# Sequence swaps in an antibody Fv against a YCII-related domain protein

## Target, site and starting design

The target is a YCII-related domain-containing protein from the Terrabacteria group, and the sequence shown may be one domain of it.

Target sequence: MKYLFLLYGTPLDEQSAEEQRETYTAYKAANEALAKAGVLIDCAPLQPVSASTTVQVRDGETLLTDGPAAEIKEHFGGYTLVECADLDEALRWAALMPAANGGSVEVRPLVPVEVPA

The binder is an antibody Fv, a heavy-chain variable domain (HC) paired with a light-chain variable domain (LC). Residues are numbered sequentially along each chain as shown.

Starting design: VH: DVQLQESGPSLVKPSQTLSLTCSVTGDSITSYAWSWIRKFPGNRLEYMGYVNIFGDAYYNPSLKSRISITRDTSKNQYYLDLNSVTTEDTATYYCANDYLDYWGQGTLVTVSA VL: DIVLTQSPATLSVTPGNSVSLSCRASQSVDNRLHWYQQKSHESPRLLIKAASTRASGIPSRFSGSGSGTDFTLSINSVETEDFGMYFCQQSKSKNVTFGGGTKLEIK

Predicted structure:
């Protein structure tokens, strides 16, 4: 079963150089553990919300707005995608993510979907 | 071991730009974040800012309008540019890593007419 | 900014005696408080990281204690090579700051 981890934490521009190195090192270690266990499918950090653009189409007109589609109380900083046996296992892996200690990890199971060729 | 060495002019005239280079040996500059610190006459230390492993720079707010920190990964060097200097910018300038456990030897820069 | 206040400004000691240097932060820095030694014509040298962990190669006569706002660097049996400036530094905030320093000099 596939589970998406939505990683919410402190923005990089609010961290010292020391803190940024600690954050990077902790994520590297967590992702290596997931990979060694064979559960890691994919992961990536995201650029800051200031780099985002929202696209909408209304009455055939494309509308572009700088920034995210929704207000987010915490900084959404990246994702991790895992495949494991069940939700209980997914939650054990999520608790190892650095975001779980200083922020939050939202665990969302994926719906199996056939992607058109 | 990581080693750092500052280089640049020892004398800069007021209103000019102070430009310094830090040469890094013993590891790749992309492995760490890299800092600039200065020490004024009278032993006051000021953290100036850093460039992170992605090449993004972060600055002390007191210097934000005047400072630029950049890097060149092909030369394994990073740089300090401080614009519009005054005699109050006279200090010893140090490059250092993110944990501030590796420092260059420092270079005295005097701002004088 | 987080202000670090070091006391005393100058500390005179006879070699062989022990001393304590104080650093007080204007707000909690948790354990993100570090100690440096700087001798004349040298770069700062990290002594203690994270309030109490000695850096590599630092003699056991140096120790650090404290958390939050009040921190102490202790030097047991001061040696002649220990004279110089001592600075504390915090990395709790993104704007890193240093204390004003304590000069350790021979009595």
């Amino acid at each position: 079963m596939k589970y998406l981890f939505l990683l919410y934490g402190t923005p990089l521009d609010e961290q010292s150089a020391e803190e940024q190195r600690e954050t990077y090192t902790a994520y590297k270690a967590a992702n290596e553990a997931l990979a060694k266990a064979g559960v890691l499918i994919d992961c990536a950090p995201l650029q800051p919300v200031s780099a985002s653009t929202t696209v909408q189409v209304r009455d055939g007109e494309t509308l572009l707005t700088d920034g995210p589609a929704a207000e987010i109380k915490e900084h959404f900083g990246g994702y991790t995608l895992v495949e494991c046996a069940d939700l209980d296992e997914a939650l054990r892996w999520a608790a190892l993510m650095p975001a779980a200690n200083g922020g939050s990890v939202e665990v969302r199971p994926l719906v199996p979907v056939e992607v058109p060729a | 071991d990581v080693q750092l060495q500052e280089s640049g002019p020892s004398l800069v005239k007021p209103s000019q730009t102070l430009s310094l280079t830090c040469s890094v040996t013993g590891d790749s500059i992309t492995s760490y974040a890299w800092s600039w610190i200065r020490k004024f006459p009278g032993n006051r230390l000021e953290y100036m800012g850093y460039v992170n492993i992605f090449g993004d720079a972060y600055y002390n707010p007191s210097l934000k309008s005047r400072i630029s920190i950049t890097r060149d990964t092909s030369k394994n060097q990073y740089y300090l540019d401080l614009n519009s200097v005054t005699t109050e910018d006279t200090a010893t300038y140090y490059c250092a890593n993110d944990y501030l456990d590796y420092w260059g030897q420092g270079t005295l820069v005097t701002v004088s007419a | 900014d987080i202000v670090l206040t070091q006391s005393p400004a100058t500390l005179s000691v006879t070699p062989g005696n022990s001393v304590s240097l104080s650093c007080r932060a204007s707000q909690s820095v948790d354990n993100r408080l570090h100690w440096y030694q700087q001798k004349s014509h040298e770069s700062p040298r990290l002594l203690i990281k994270a309030a109490s962990t000695r850096a590599s190669g630092i003699p056991s006569r140096f120790s650090g204690s404290g958390s939050g706002t009040d921190f102490t660097l202790s030097i047991n049996s001061v040696e002649t090579e220990d004279f110089g400036m001592y600075f504390c530094q915090q990395s709790k905030s993104k704007n890193v700051t240093f204390g004003g320093g304590t000069k350790l000099e021979i009595k």

All structures and outcomes here are computed, not measured: each effect comes from comparing how a structure prediction model rates the interfaces of two designs. Whether any of these designs really binds is unknown.

The site is mostly one helical stretch of the target, from L12 to K28, with a neighboring strand and loop from P45 to P48. It mixes acidic residues (D13, E14, E18, E19, E22) with the basic R21, the polar Q20 and greasy or aromatic spots at L12, A17, Y24 and P45.

In the starting model, HC Y50 contacts target S16, A17 and Q20 and hydrogen-bonds to Q20 and the backbone of Q15. HC D98 forms a salt bridge with target R21, LC R32 forms salt bridges with target E18 and E22, and LC K94 hydrogen-bonds to the backbone of target D13. This design is the first baseline; a mutant replaces it only when predicted to be better.

## HC Y58D with LC S93K

From what the model says, HC Y58D with LC S93K likely diminishes binding, so the baseline stays. HC Y58, in CDR-H2, lies against target L12 and D13, while LC S93, in CDR-L3, only grazes target S16. The model does not settle on a placement for the mutant, so its new contacts are unknown. One plausible reason is that D58 brings negative charge toward the acidic D13. The two swaps are not separated.

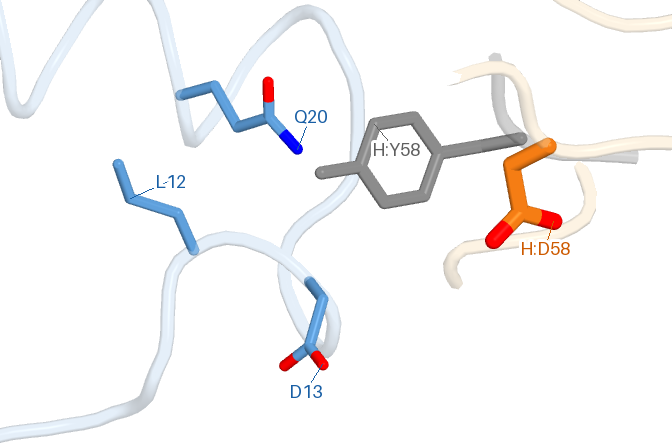
Close-up of HC Y58D, with the old side chain gray, the new one orange, and target residues L12, D13 and Q20 blue. Throughout, dashed lines are the polar contacts of just the one model drawn; the text goes by what most predictions agree on, which may be fewer bonds.

## HC Y50W/I53M/D98A

Consider HC Y50W/I53M/D98A. Relative to the baseline, the predicted affinity for the target is lowered, and none of the three swaps is kept. HC Y50 supplies the hydrogen bonds to Q20 and Q15, HC I53 rests on target Y24, and HC D98 pairs with target R21. The mutant's own pose is uncertain. Alanine has no charge to offer R21, which may account for part of the loss, but the trial cannot divide the blame.

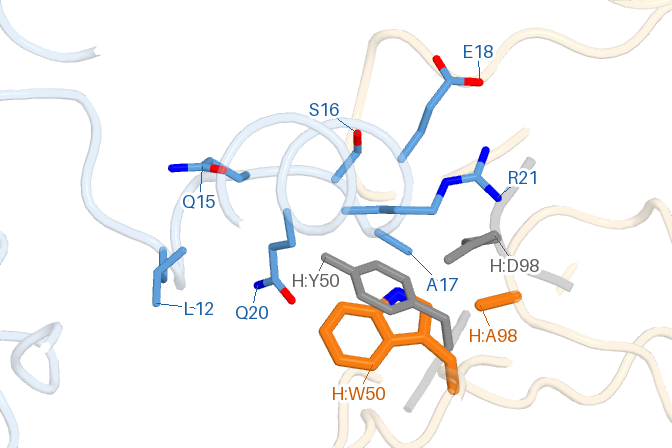
Close-up of HC Y50W and D98A beside target residues L12, Q15, S16, A17, E18, Q20 and R21.

## HC A33V with LC S91G

The HC A33V and LC S91G mutant is thought to leave this binder better able to bind the target, and it becomes the new baseline. In CDR-H1, A33 hardly meets target A17, whereas V33 rests on both A17 and Q20; the larger greasy side chain probably fills space better. In CDR-L3, S91 gives up its contact and hydrogen bond with target E18, and the backbone of G91 hydrogen-bonds to target S16 instead.

Elsewhere, HC F54 gains target Q47 and HC Y99 gains E22, while HC Y50 loses its contacts with Q15 and S16 and HC Y58 loses L12. The gain belongs to the pair, not to either swap alone.

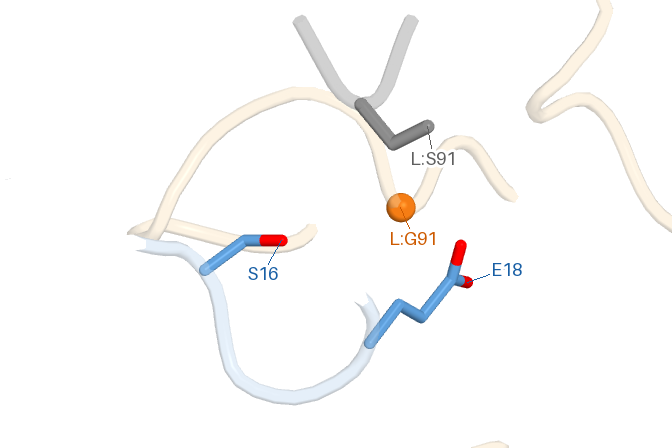
Close-up of LC S91G beside target residues S16 and E18.

## HC Y50I/D98Y with LC R32Q

In simulations of the complex, the HC Y50I/D98Y and LC R32Q mutant binds far less favorably than the baseline, which is retained. HC Y50 now touches target A17 and hydrogen-bonds to Q20, HC D98 still pairs with R21, and LC R32, in CDR-L1, bridges E18 and E22. No dependable pose emerges for the mutant. The swaps remove both charged partners at once, a likely reason for the size of the drop, although Y50I may add to it.

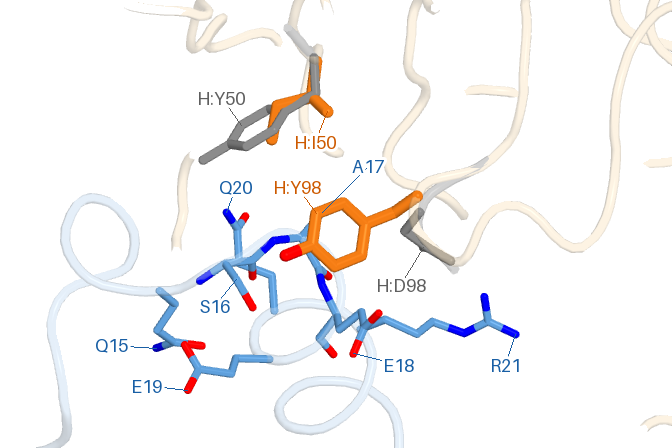
Close-up of HC D98Y and Y50I, laid onto the earlier design's pose, beside target residues Q15, S16, A17, E18, E19, Q20 and R21.

## HC N52G with LC G91K/S93Y

The predicted effect of HC N52G with LC G91K/S93Y, judged against the baseline, is a large reduction, and the baseline stands. Before the swaps, HC N52 has only a light touch on target Q20, LC S93 has much the same on S16, and the backbone of LC G91 hydrogen-bonds to S16. The mutant's placement is unresolved. Two bulky side chains arriving in CDR-L3 may crowd the place where G91 sits close to the target, but the contacts cannot confirm this.

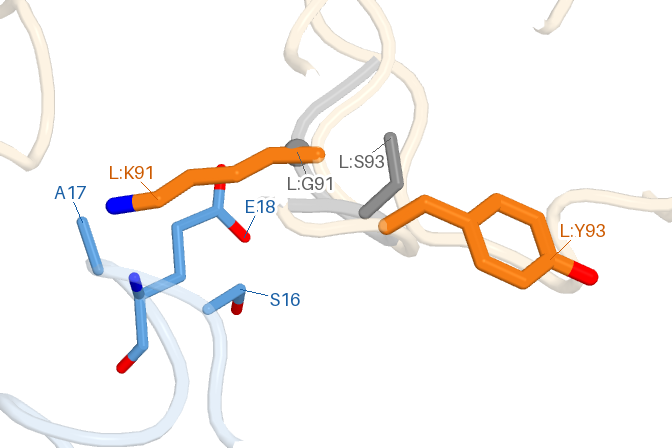
Close-up of LC G91K and S93Y, laid onto the earlier design's pose, beside target residues S16, A17 and E18.

## HC Y50I/I53L/Y99H

From what the model says, HC Y50I/I53L/Y99H likely diminishes binding, and the baseline is unchanged. Here the mutant's contacts can be read. I50 still rests on target A17 but loses the hydrogen bond to Q20, which its hydrocarbon side chain cannot make. L53 keeps I53's contact with Y24. In CDR-H3, H99 touches and hydrogen-bonds to target R21, but Y99's contacts with E18 and E22 are gone.

HC D98 also loses its salt bridge with R21, and V33 loses A17. New contacts from HC Y58 to D13 and LC K94 to E14 do not make up the difference.

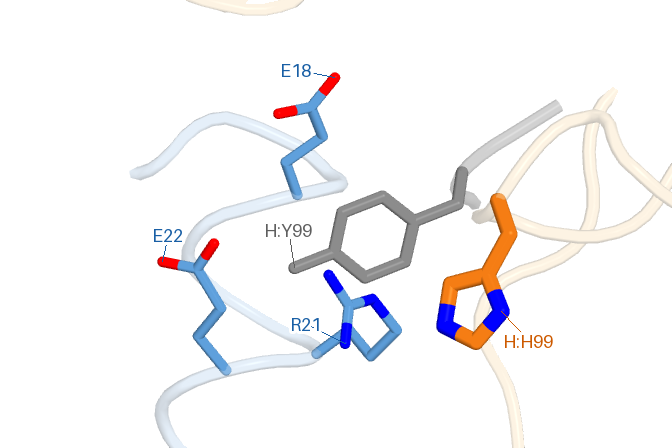
Close-up of HC Y99H beside target residues E18, R21 and E22.

## LC R32F/K94T

Consider LC R32F/K94T. Relative to the baseline, the predicted affinity is lowered by a wide margin, so both original residues remain. LC R32 holds target E18 and E22 through salt bridges, and LC K94, in CDR-L3, hydrogen-bonds to the backbone of D13 and rests on Q15. No trustworthy pose is available for the mutant. Both swaps take positive charge away from an acidic patch, which probably hurts, though their shares are unknown.

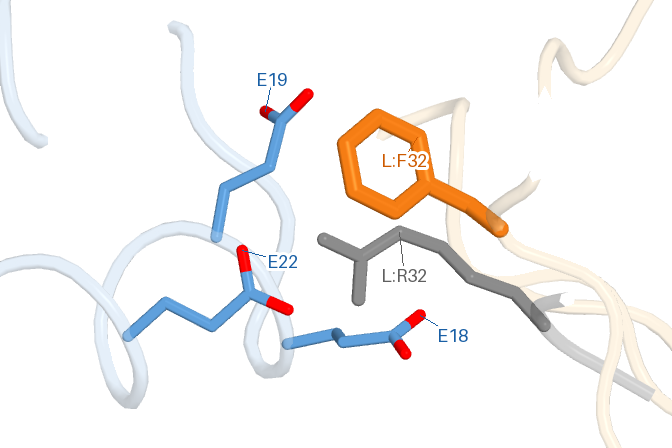
Close-up of LC R32F beside target residues E18, E19 and E22.

## HC N52L with LC R32N/G91N

The HC N52L and LC R32N/G91N mutant is thought to leave this binder much less able to bind the target, and it is set aside. N32 is polar but uncharged, so it cannot replace R32's salt bridges with target E18 and E22; that is the clearest likely cost. HC N52 makes only slight contact with Q20 beforehand, and LC G91 contributes its backbone hydrogen bond to S16. With the new pose unclear, the effects of L52 and N91 stay open.

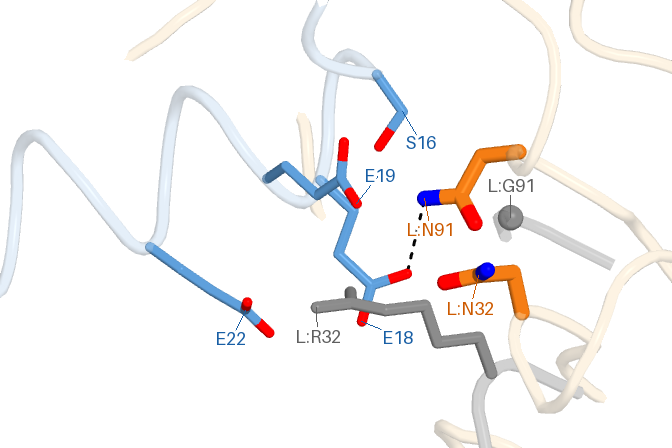
Close-up of LC G91N and R32N beside target residues S16, E18, E19 and E22.

## HC Y32F with LC R32Y

In simulations of the complex, the HC Y32F and LC R32Y mutant binds far less favorably than the baseline, which carries on. HC Y32, in CDR-H1, lies against target R21, and F32 would differ only by lacking the hydroxyl. LC R32Y is the more drastic change, giving up the positive charge that faces E18 and E22, and it is the likelier source of the loss. The model does not place the mutant with confidence.

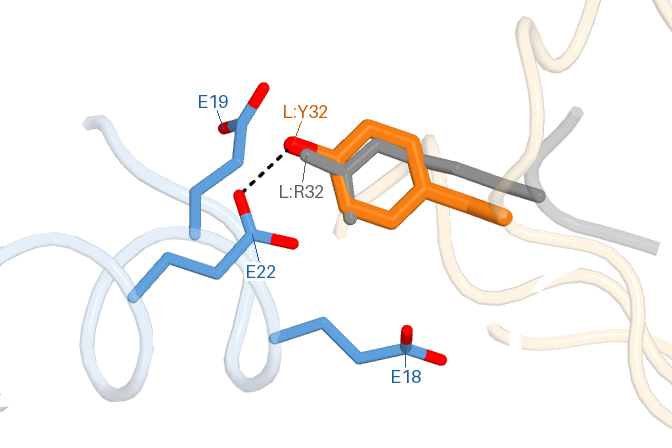
Close-up of LC R32Y beside target residues E18, E19 and E22.

## HC I53F/F54I with LC D30S

The predicted effect of HC I53F/F54I with LC D30S, judged against the baseline, is an improvement, and all three swaps are carried forward. In CDR-H2, I53 touches only target Y24, while F53 reaches both L12 and Y24. I54 keeps F54's contacts with L12 and P45 and exchanges Q47 for P48. An aromatic ring at 53 plausibly suits this greasy, aromatic corner.

HC S31 also gains contact and a hydrogen bond with Y24, and HC Y32 now touches Y24. LC position 30 has no steady target contact before or after, so its part is unexplained.

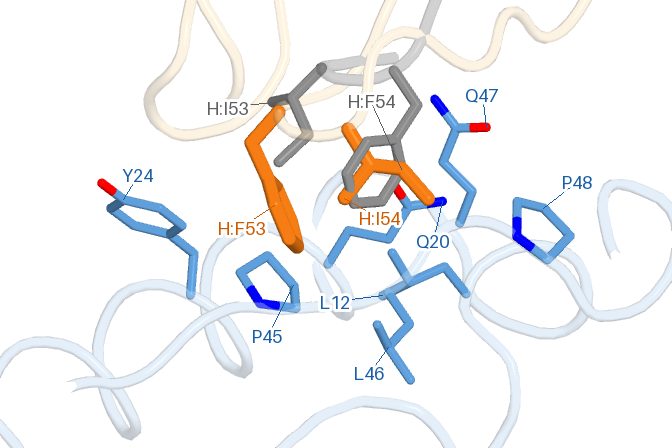
Close-up of HC F54I and I53F beside target residues L12, Q20, Y24, P45, L46, Q47 and P48.

## LC R32E/K94I

From what the model says, LC R32E/K94I likely diminishes binding severely, and the baseline holds. The swap at 32 replaces the positive partner of target E18 and E22 with a negative one, so repulsion is the probable result. I94 also cannot reproduce the side-chain hydrogen bond from K94 to the backbone of D13. The mutant's pose is not reliable, and the two losses are not separated.

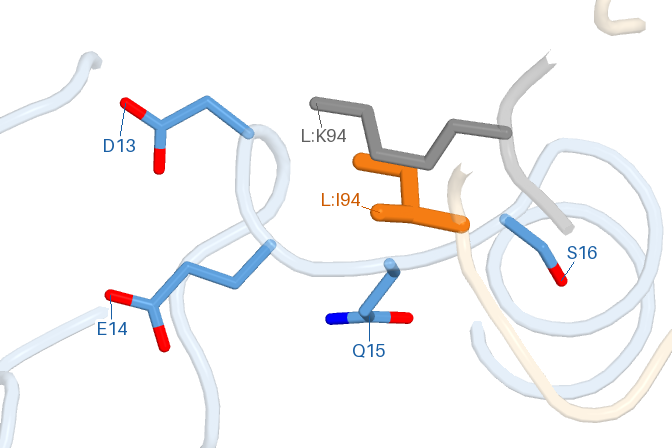
Close-up of LC K94I beside target residues D13, E14, Q15 and S16.

## HC D56S/Y99M

Consider HC D56S/Y99M. Relative to the baseline, the predicted affinity is raised, and the mutant becomes the new baseline. In CDR-H2, D56 rests on target P48, while S56 only brushes Q47 and P48. In CDR-H3, M99 keeps Y99's contacts with E18 and R21 but loses the hydrogen bond to E22. The backbone of HC I54 gains a hydrogen bond to Q47. These contacts do not clearly explain the improvement, and neither swap can claim it alone.

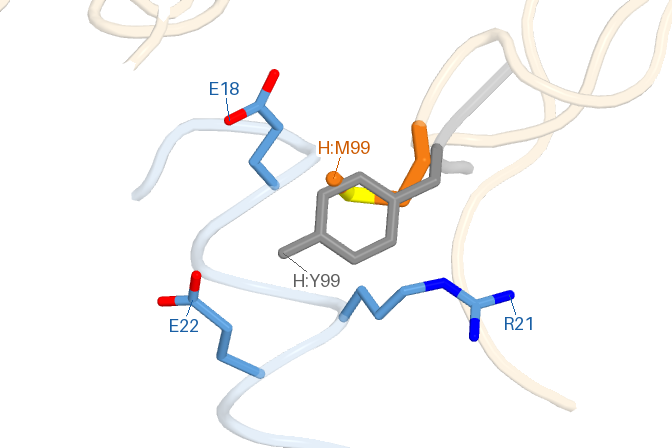
Close-up of HC Y99M beside target residues E18, R21 and E22.

## HC N52T with LC G91N

The HC N52T and LC G91N mutant is thought to leave this binder far less able to bind the target, so both swaps are dropped. HC N52 now hydrogen-bonds to target Q20, and LC G91 sits lightly against S16 and E18. Any side chain at 91 adds bulk in a close-fitting spot, which may be part of the problem. The mutant has no well-defined pose, so the contribution of T52 cannot be told apart.

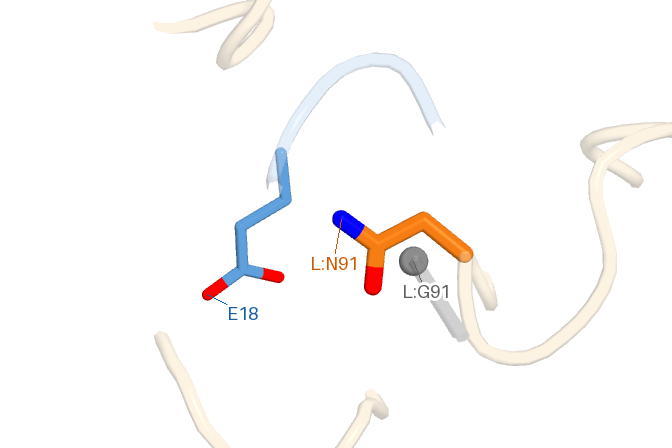
Close-up of LC G91N beside target residue E18.

## HC Y32T/M99K with LC H34V

In simulations of the complex, the HC Y32T/M99K and LC H34V mutant binds far less favorably than the baseline, which is kept. HC Y32 lies against target R21 and Y24, HC M99 against E18 and R21, and LC H34, in CDR-L1, hydrogen-bonds to E18. V34 cannot make that hydrogen bond through its side chain, one likely cost among several. The mutant's arrangement is uncertain, and the three swaps stay entangled.

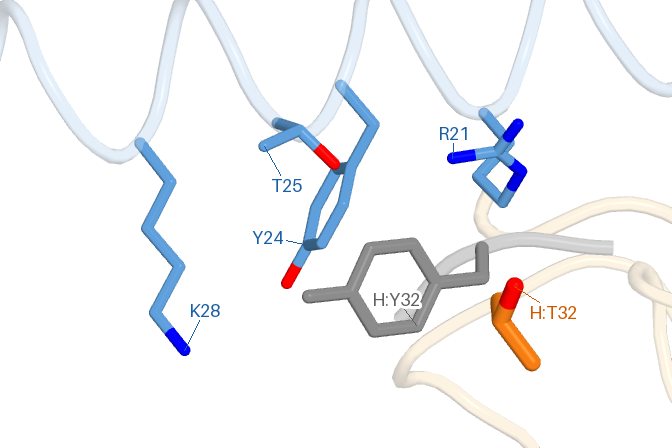
Close-up of HC Y32T beside target residues R21, Y24, T25 and K28.

## HC Y50N/D98E

The predicted effect of HC Y50N/D98E, judged against the baseline, is a reduction, and neither swap is adopted. E98 keeps D98's contacts with target A17 and R21, salt bridge included. N50, by contrast, barely meets A17 and loses the hydrogen bond to Q20, probably because it is smaller than tyrosine.

The surroundings shift as well. HC F53 gains Q20 and R21, and the backbone of HC S31 hydrogen-bonds to R21, but S31 and Y32 both lose Y24.

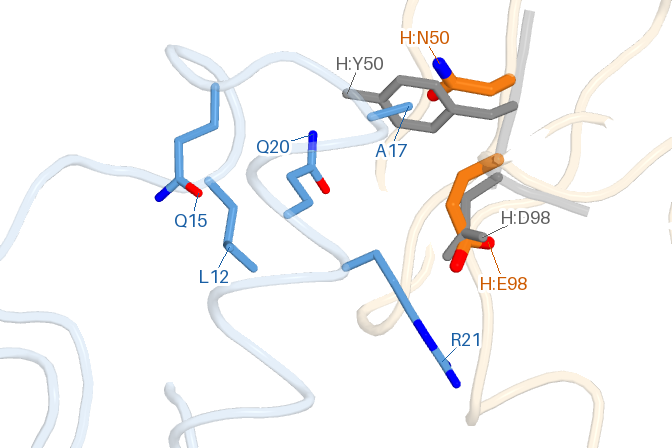
Close-up of HC D98E and Y50N beside target residues L12, Q15, A17, Q20 and R21.

## The final design

The best design overall is the baseline left standing, which carries HC A33V/I53F/F54I/D56S/Y99M and LC D30S/S91G. It is predicted to bind far better than the starting design, and the model is confident in its interface.

Final design: VH: DVQLQESGPSLVKPSQTLSLTCSVTGDSITSYVWSWIRKFPGNRLEYMGYVNFIGSAYYNPSLKSRISITRDTSKNQYYLDLNSVTTEDTATYYCANDMLDYWGQGTLVTVSA VL: DIVLTQSPATLSVTPGNSVSLSCRASQSVSNRLHWYQQKSHESPRLLIKAASTRASGIPSRFSGSGSGTDFTLSINSVETEDFGMYFCQQGKSKNVTFGGGTKLEIK

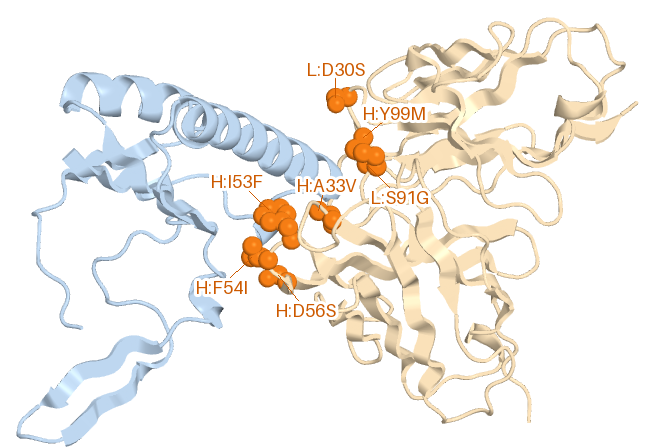
The whole final complex, with the target pale blue, the binder pale orange, and the side chains that differ from the start shown as orange spheres.

## What this target wants from a binder

The predictions favor positive charge on the light chain facing the acidic side of the helix. Every mutant that replaces LC R32, whether with a neutral, aromatic or acidic residue, falls far behind, though always with other swaps present. LC K94 looks valuable too, but it is only tested alongside changes at R32. LC H34 offers a hydrogen bond to target E18, and its one replacement also comes in company.

On the heavy chain, an acidic residue at 98 suits target R21. Glutamate preserves the contacts there, so its length is not clearly at fault. Tyrosine at 50 combines contact with A17 and a hydrogen bond to Q20; tryptophan, isoleucine and asparagine all appear in weaker mutants. Asparagine at 52 is likewise the safer choice, without isolated proof.

Greasy side chains are favored where the heavy chain meets L12, A17, Y24 and P45: valine at 33, phenylalanine at 53 and isoleucine at 54. Position 99 accepts methionine against E18 and R21, while histidine and lysine occur only in losing combinations.

What to avoid, on this evidence, is losing or reversing the charge at LC 32, adding a side chain such as lysine or asparagine at LC 91, and placing negative charge near target D13. These remain modelled preferences, and single swaps would be needed to settle which residue matters most.